# Substitutions in an antibody against a Flavobacterium PepSY-like protein

The target is a putative beta-lactamase-inhibitor-like, PepSY-like domain-containing protein from Flavobacterium, or possibly one domain of it.

Target sequence: MTTKFGLQKTLLLGVASILSFACTAQKTTITLAELPAAAQSFVKANFPNQATSYIIKDKDFTETEYELKFTGGAEVEFDEKGNWKEVDANRSTMPATVLPKAIADYNAAHYKGLLVEKIEKKHWGYKLEFTNDLELEFDNSGKFLRIDD

The binder is an antibody Fv with a heavy chain (HC) and a light chain (LC).

Starting sequences: VH: EVQLQESGPSLVKPSQTLSLTCSVTGDSITSGFWSWIRKFPGNKLEYMGYILGRSYTYYHPSLKSRISITRDTSKNQYYLQLNSVTTEDTATYYCARLLKNYWGQGTSVTVSS VL: DIVLTQSPATLSVTPGDSVSLSCRASQSINEVLHWYQQKSHESPRLLIKYASTLESGIPSRFSGSGSGTDFTLSINSVETEDFGMYFCQQMFLQPFTFGGGTKLEIK

This is the structural model for those sequences.
């Protein structure tokens, strides 16, 4: 997500003080076993032969999320319940099992031969990026919506 | 303000190669779809192809054996090359970034002996 | 290839009339349909993207609707500057294709 956290800088004394206290985030390194069960299942299903480089639990005031980096370069973000929010291949290979079937079928029919670099789960659907910088948006059912230009 | 400007010959002989340049100012051609489109006599539009990102290209299948779209990012220009032209390639040629509504003025090319 | 069929080919109207232009796709293209206007001696300009989203700077008398295979561009109260060609275009499946156009002309 390219949108910064929504605290707009406002030149007020009280806002600056609140931001100082409110912006203390806690990041801790955790093990694979400490991930929520859903995230552990996702890793087992989609990255069964990859070692983890690090896993970070990122807790702030409103949410907890998890960042997992594999030694092969791929990254996954999970929400507090362990559901994935983003899979970034980081120039590695995107496992085919990560893509919802409808999205994989659309890609095979419409953009054959392009390699997926990143997929994000949004509240409205999915955003997909290929290695050639093509970006596509799909709804929650995996129906193609638009090219993001 | 973003501007696109086509340049190249207005007359090309059959069997020769048509070469056009799109000069872009106000935006970088390193991202987005940078397209070539032509309009035939009789107001028929054809999407010829595009260059995207680092140099991914797509060409209309009917043109694939004859067309090349390339770019020079240091000049912020992209190019159309259409080989072995015939009188049926007579058209007005546009460079465009469609979803941003950027269009060149168009350049009329006649293929004639 | 996806064929876009525009009808009517020519539409003759008096300024002030409201009109609808049709674009039909040979297969579903979801909502991935764009509308362009081209006046004589001008480049095309984008009016509507993704079936119904009005492009910035386009008058509100233009609107678009439809999904799947049937799409409509509507002009509420045609003005003299609206006469010219109208094209639909799909970006659902490569190759991207244009419709054959509708000429809007003064009666």
């Amino acid at each position: 997500m390219t949108t910064k956290f929504g605290l707009q800088k406002t030149l007020l004394l009280g806002v600056a003080s609140i931001l100082s206290f409110a912006c203390t985030a806690q990041k801790t390194t955790i093990t694979l076993a400490e991930l929520p069960a859903a995230a552990q299942s996702f890793v087992k299903a989609n990255f069964p032969n990859q070692a983890t480089s690090y896993i970070i639990k990122d807790k702030d005031f409103t949410e907890t999320e998890y960042e997992l980096k594999f030694t092969g370069g791929a990254e996954v973000e999970f929400d507090e319940k362990g559901n994935w929010k983003e899979v970034d291949a980081n120039r590695s290979t995107m496992p085919a099992t990560v893509l919802p079937k409808a999205i994989a079928d659309y890609n095979a029919a419409h953009y054959k031969g392009l390699l997926v670099e990143k997929i994000e789960k949004k509240h409205w659907g999915y955003k997909l990026e290929f290695t050639n910088d093509l970006e596509l948006e799909f709804d929650n059912s995996g129906k193609f919506l638009r090219i993001d230009d | 303000e973003v501007q696109l400007q086509e340049s190249g010959p207005s007359l090309v002989k059959p069997s020769q190669t048509l070469s056009l340049t799109c000069s872009v100012t106000g935006d970088s051609i390193t991202s987005g779809f940078w397209s070539w489109i032509r309009k035939f006599p009789g107001n028929k539009l054809e999407y010829m192809g595009y260059i995207l990102g680092r140099s991914y290209t797509y060409y209309h299948p009917s043109l694939k054996s004859r067309i090349s779209i390339t770019r020079d990012t240091s000049k912020n220009q992209y190019y159309l090359q259409l080989n072995s032209v015939t009188t049926e390639d007579t058209a007005t040629y546009y460079c465009a970034r469609l979803l941003k509504n950027y269009w060149g003025q168009g350049t009329s090319v006649t293929v004639s002996s | 290839d996806i064929v876009l069929t525009q009808s009517p080919a020519t539409l003759s109207v008096t300024p002030g009339d409201s009109v609808s232009l049709s674009c039909r796709a040979s297969q579903s293209i979801n909502e991935v349909l764009h509308w362009y206007q081209q006046k004589s001696h001008e480049s095309p300009r984008l009016l509507i993207k993704y079936a119904s989203t009005l492009e910035s700077g386009i008058p509100s008398r233009f609107s678009g609707s439809g999904s799947g295979t049937d799409f409509t561009l509507s002009i509420n109260s045609v003005e003299t500057e609206d006469f010219g060609m109208y094209f639909c275009q799909q970006m659902f499946l490569q190759p991207f294709t244009f419709g054959g156009g509708t000429k809007l002309e003064i009666k």

The site on the target spans helix residues Y106 and H110, strand residues L134 and L145 to I147, and loop residues Y111, K112, L114, N132, K143, F144 and D149. Numbering runs sequentially along each chain, without an antibody scheme. All structures and changes in binding here are predicted, not measured. Each step is compared with the parent sequence, the best design up to that point.

## Step 1: LC Q to K at position 94

LC Q94, in CDR-L3, rests against target Y111. The predicted call for lysine here: far worse.

The variant has no reliable pose, so contacts cannot explain the loss. The parent sequence stands.

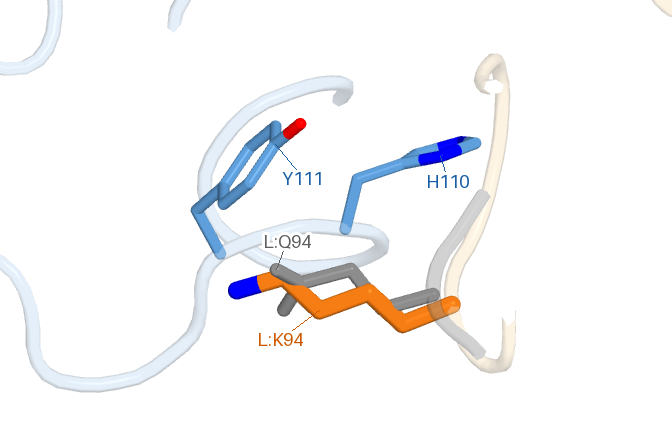
LC Q to K at position 94, overlaid on the earlier pose, with the old side chain gray, the new one orange, and target H110 and Y111 blue. The close-ups each come from a single predicted structure, whose polar contacts are dashed; the text follows the consensus of the predictions, so the two can differ.

## Step 2: LC E to T at position 31

LC E31, in CDR-L1, forms a salt bridge with target K143. If threonine is introduced, the predicted verdict for binding is severe impairment.

The antibody cannot be placed with confidence. Short, neutral threonine cannot supply the charge pair, on which this parent may depend. LC E31 stays.

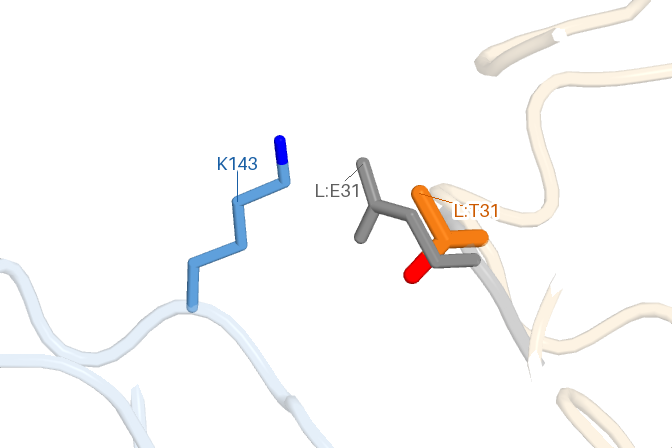
LC E to T at position 31, beside target K143.

## Step 3: HC F to I at position 33, LC F to W at position 96

HC F33, in CDR-H1, lies against target L134, I147 and D149, while LC F96, in CDR-L3, only grazes target Y111 and I147. Should both substitutions be made, recognition of the target is expected to improve.

HC I33 still meets target L134 and D149, and its backbone hydrogen-bonds to the latter. LC W96 now packs against target I147. HC L52 also gains contact with target N132, and HC R54 with target D133. The larger indole may fill space beside the strand, but neither substitution can be credited alone. Both enter the parent sequence.

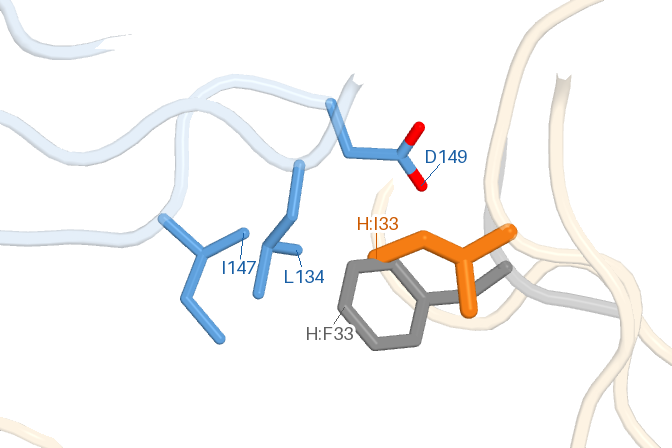
HC F to I at position 33, with target L134, I147 and D149.

## Step 4: LC Q to K at position 94

In the updated parent, LC Q94 still leans on target Y111. The computed call for lysine in this background: better.

LC K94 lies along target H110 and Y111 and hydrogen-bonds with H110, using backbone atoms on both sides. HC Y56 gains target Y111 and a hydrogen bond to the target K112 backbone. HC I33 trades target D149 for I147, and HC R54 leaves target D133.

Lysine's long aliphatic stem probably suits the two rings. Since the same substitution fares badly in step 1, its benefit appears to depend on one or both changes from step 3. It is carried forward.

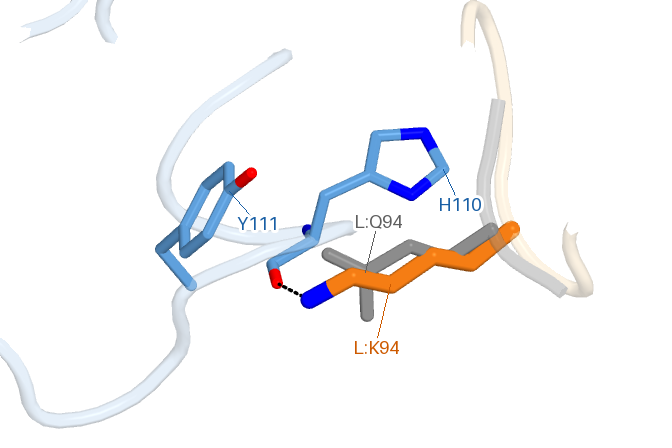
LC Q to K at position 94 near target H110 and Y111, with the old binder overlaid on the new pose.

## Step 5: HC Y to Q at position 50

HC Y50, in CDR-H2, just brushes target H110 and Y111. If glutamine is introduced, the modelled verdict for binding is impairment.

HC Q50 makes no lasting contact with the target, and HC L52 loses target N132. The ring may help position its neighbours. Tyrosine is retained.

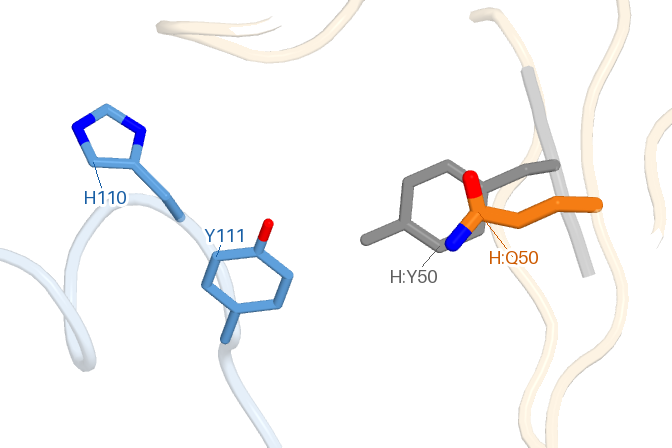
HC Y to Q at position 50, with target H110 and Y111.

## Step 6: HC L to K at position 99

HC L99, in CDR-H3, sits against target D149. Should it become lysine, recognition is predicted to deteriorate sharply.

No dependable pose emerges, leaving the cause uncertain. A nearby acid does not guarantee a salt bridge, and this position may need leucine's nonpolar bulk. The substitution is dropped.

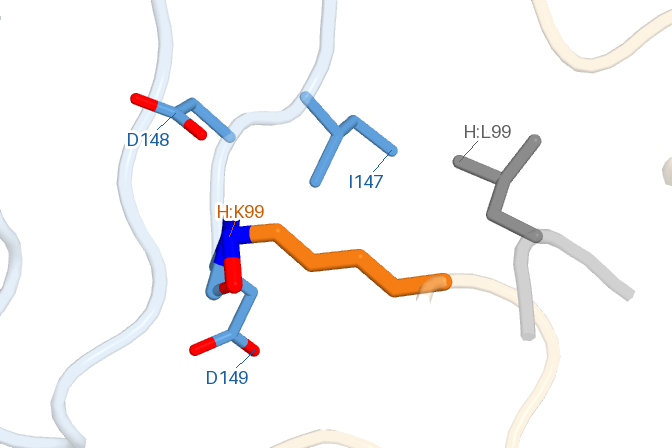
HC L to K at position 99, with target I147, D148 and D149.

## Step 7: LC M to L at position 91

LC M91, in CDR-L3, makes glancing contact with target Y106, F144 and I147. The predicted call for leucine: little difference.

LC L91 skims the same residues, although HC L99 loses target D149. Either hydrophobic side chain seems adequate here, and the parent keeps methionine.

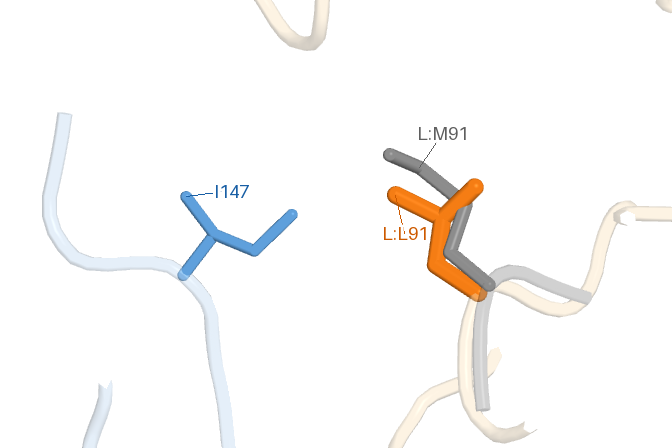
LC M to L at position 91, beside target I147.

## Step 8: LC K to L at position 94

LC K94 packs against target H110 and Y111 and hydrogen-bonds with H110. If leucine is introduced, the expected verdict for binding is heavy impairment.

LC L94 retains only target Y111, and HC Y56 loses its hold on target Y111 and K112. New contacts do not compensate: HC Y56 with target N132, LC F92 with target Y106, and a restored salt bridge from LC E31 to target K143. Hydrophobic packing alone apparently cannot replace lysine's reach and polar tip. LC K94 stays.

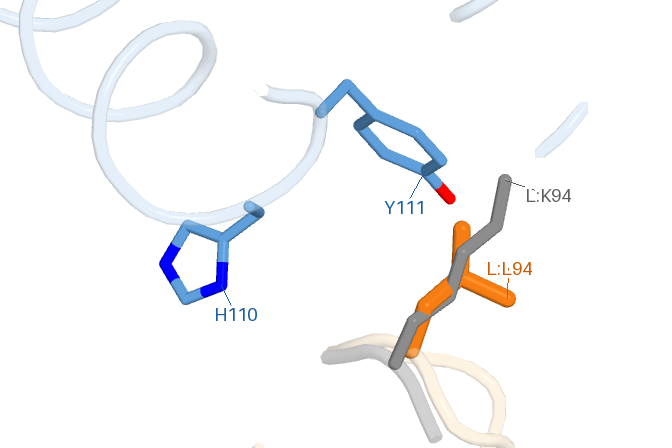
LC K to L at position 94 near target H110 and Y111, with the old binder overlaid on the new pose.

## Step 9: LC F to L at position 92

LC F92, in CDR-L3, rests on target F144, and its backbone hydrogen-bonds to target Y106. Should leucine replace it, modelled recognition improves.

LC L92 preserves both interactions, and HC K100 gains contact with target D149. The smaller side chain may fit more comfortably, though the unchanged local contacts do not establish why. Leucine joins the parent sequence.

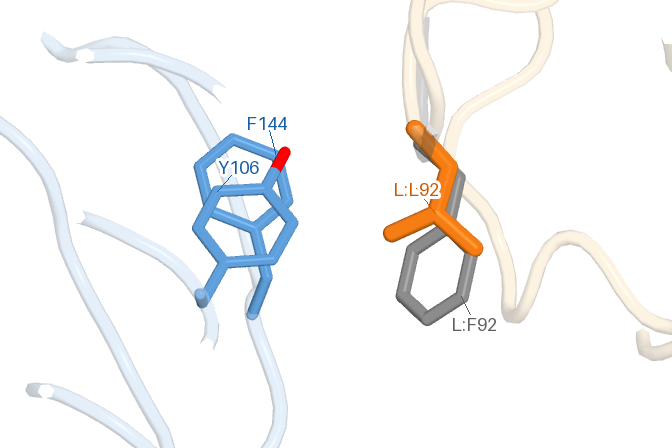
LC F to L at position 92, with target Y106 and F144.

## Step 10: HC Y to F at position 50, LC N to S at position 30

HC Y50 lightly touches target H110 and Y111. LC N30, in CDR-L1, lies against target K143 and hydrogen-bonds to the target F144 backbone. The computed call for the pair: worse.

HC F50 has no stable target contact, and LC S30 only grazes its two partners. Serine may be too short for the hydrogen bond, but the missing tyrosine hydroxyl could also matter. Neither substitution is kept.

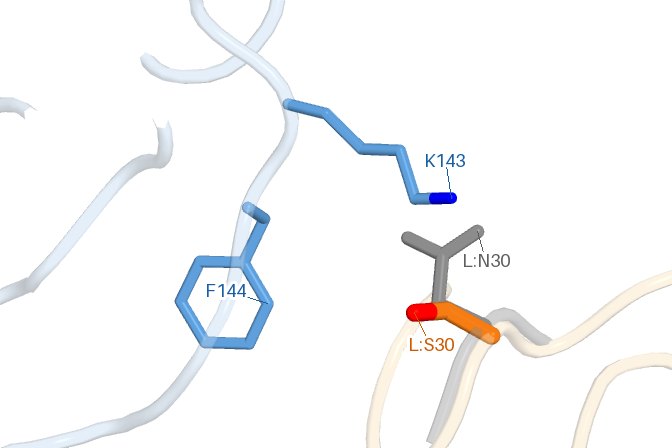
LC N to S at position 30, with target K143 and F144.

## Step 11: HC Y to A at position 56, LC V to F at position 32

HC Y56, in CDR-H2, covers target Y111 and L114 and hydrogen-bonds to the target K112 backbone. LC V32, in CDR-L1, abuts target F144. If both substitutions are introduced, binding is predicted to be greatly impaired.

The complex has no trustworthy pose. Alanine removes a ring and a hydroxyl, while phenylalanine may crowd target F144, so either could be responsible. The parent is unchanged.

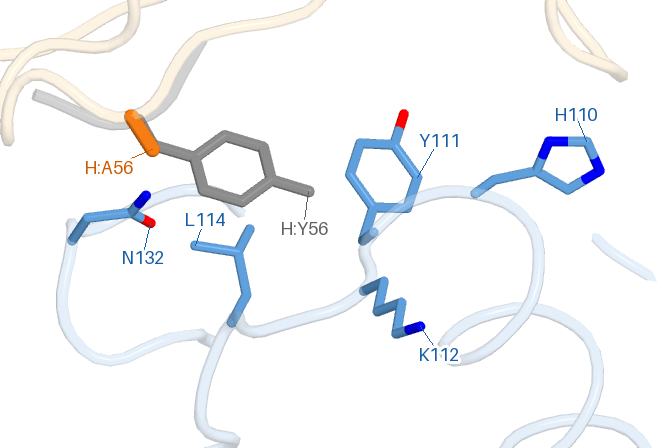
HC Y to A at position 56, overlaid on the earlier pose, with target H110, Y111, K112, L114 and N132.

## Step 12: HC Y to R at position 50, LC L to S at position 92

HC Y50 skirts target H110 and Y111, while LC L92 meets target F144 and bonds through its backbone to target Y106. Should these substitutions be made, recognition is expected to deteriorate markedly.

The antibody takes a different pose, with HC R50 salt-bridged to target D133 and the LC S92 backbone bonded to target T131. These polar contacts probably cannot make up for the original arrangement, though the two effects cannot be separated. Both substitutions are discarded.

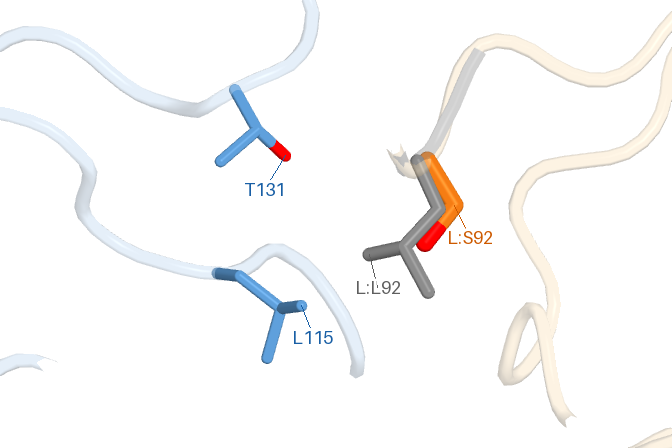
LC L to S at position 92 near target L115 and T131, with the old binder overlaid on the new pose.

## Step 13: HC Y to I at position 50

HC Y50 has only marginal contact with target H110 and Y111. The predicted call for isoleucine: far worse.

HC I50 holds no steady contact with the target. HC L52 loses target N132 and HC Y56 loses target Y111 and K112, although LC L92 gains target Y106. This again suggests that tyrosine supports CDR-H2, in a way a branched aliphatic residue cannot. Tyrosine stays.

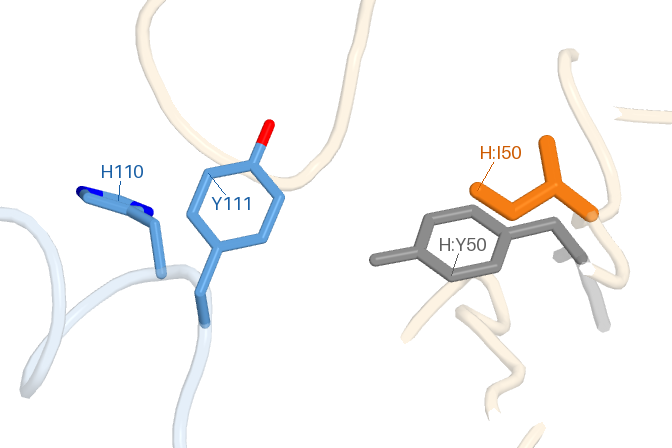
HC Y to I at position 50, with target H110 and Y111.

## Step 14: LC L to I at position 93

LC L93, in CDR-L3, presses against target H110. If isoleucine is introduced, the computed verdict for binding is essentially no change.

LC I93 keeps that contact, and LC L92 adds target Y106. The position seems to accept either branching pattern. The parent keeps leucine.

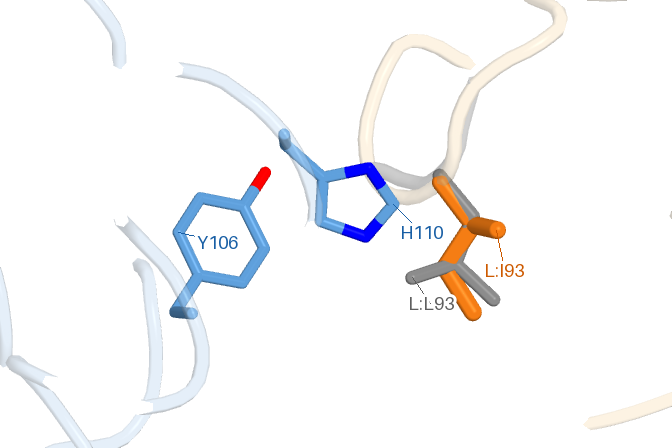
LC L to I at position 93, with target Y106 and H110.

## The resulting design

The best design is the parent sequence from step 9, predicted to bind far better than the start and with a confidently modelled interface. It carries HC F to I at position 33 and three LC substitutions: F to L at position 92, Q to K at position 94 and F to W at position 96.

Final sequences: VH: EVQLQESGPSLVKPSQTLSLTCSVTGDSITSGIWSWIRKFPGNKLEYMGYILGRSYTYYHPSLKSRISITRDTSKNQYYLQLNSVTTEDTATYYCARLLKNYWGQGTSVTVSS VL: DIVLTQSPATLSVTPGDSVSLSCRASQSINEVLHWYQQKSHESPRLLIKYASTLESGIPSRFSGSGSGTDFTLSINSVETEDFGMYFCQQMLLKPWTFGGGTKLEIK

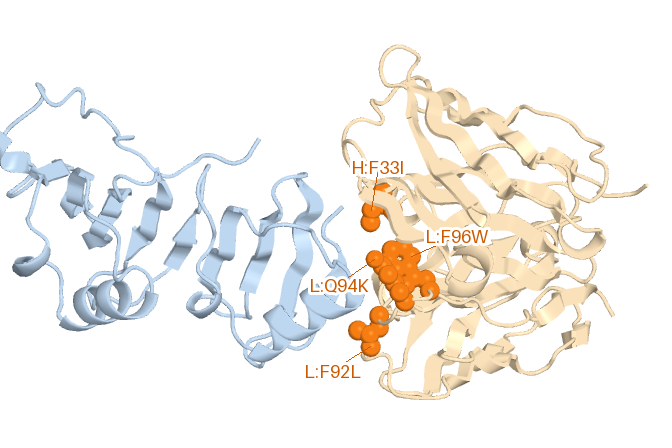
The whole final complex, with the target pale blue, the binder pale orange and side chains that differ from the start as orange spheres.

## What the target wants from a binder

Around target H110 and Y111, the predictions favor a long, hydrogen-bonding lysine at LC 94, but only in the background containing HC I33 and LC W96. HC Y56 adds ring packing and a bond to the target backbone. Tyrosine is preferred at HC 50 despite its slight direct contact.

Across target L134, F144 and I147, the favored design uses hydrophobic side chains: HC I33, L52 and L99, and LC V32, L92 and W96. Leucine outperforms phenylalanine at LC 92, while LC 91 and 93 tolerate conservative swaps. LC N30 and LC Y50 hydrogen-bond to the target backbone, and HC R97 pairs with target D149.

The predictions argue against lysine at HC 99, leucine at LC 94, and glutamine or isoleucine at HC 50. Threonine at LC 31 is costly in the starting design, although the final model lacks that position's salt bridge. Shortening LC N30 or HC Y56, enlarging LC V32 and making LC 92 polar also look unfavorable, on evidence from paired substitutions only.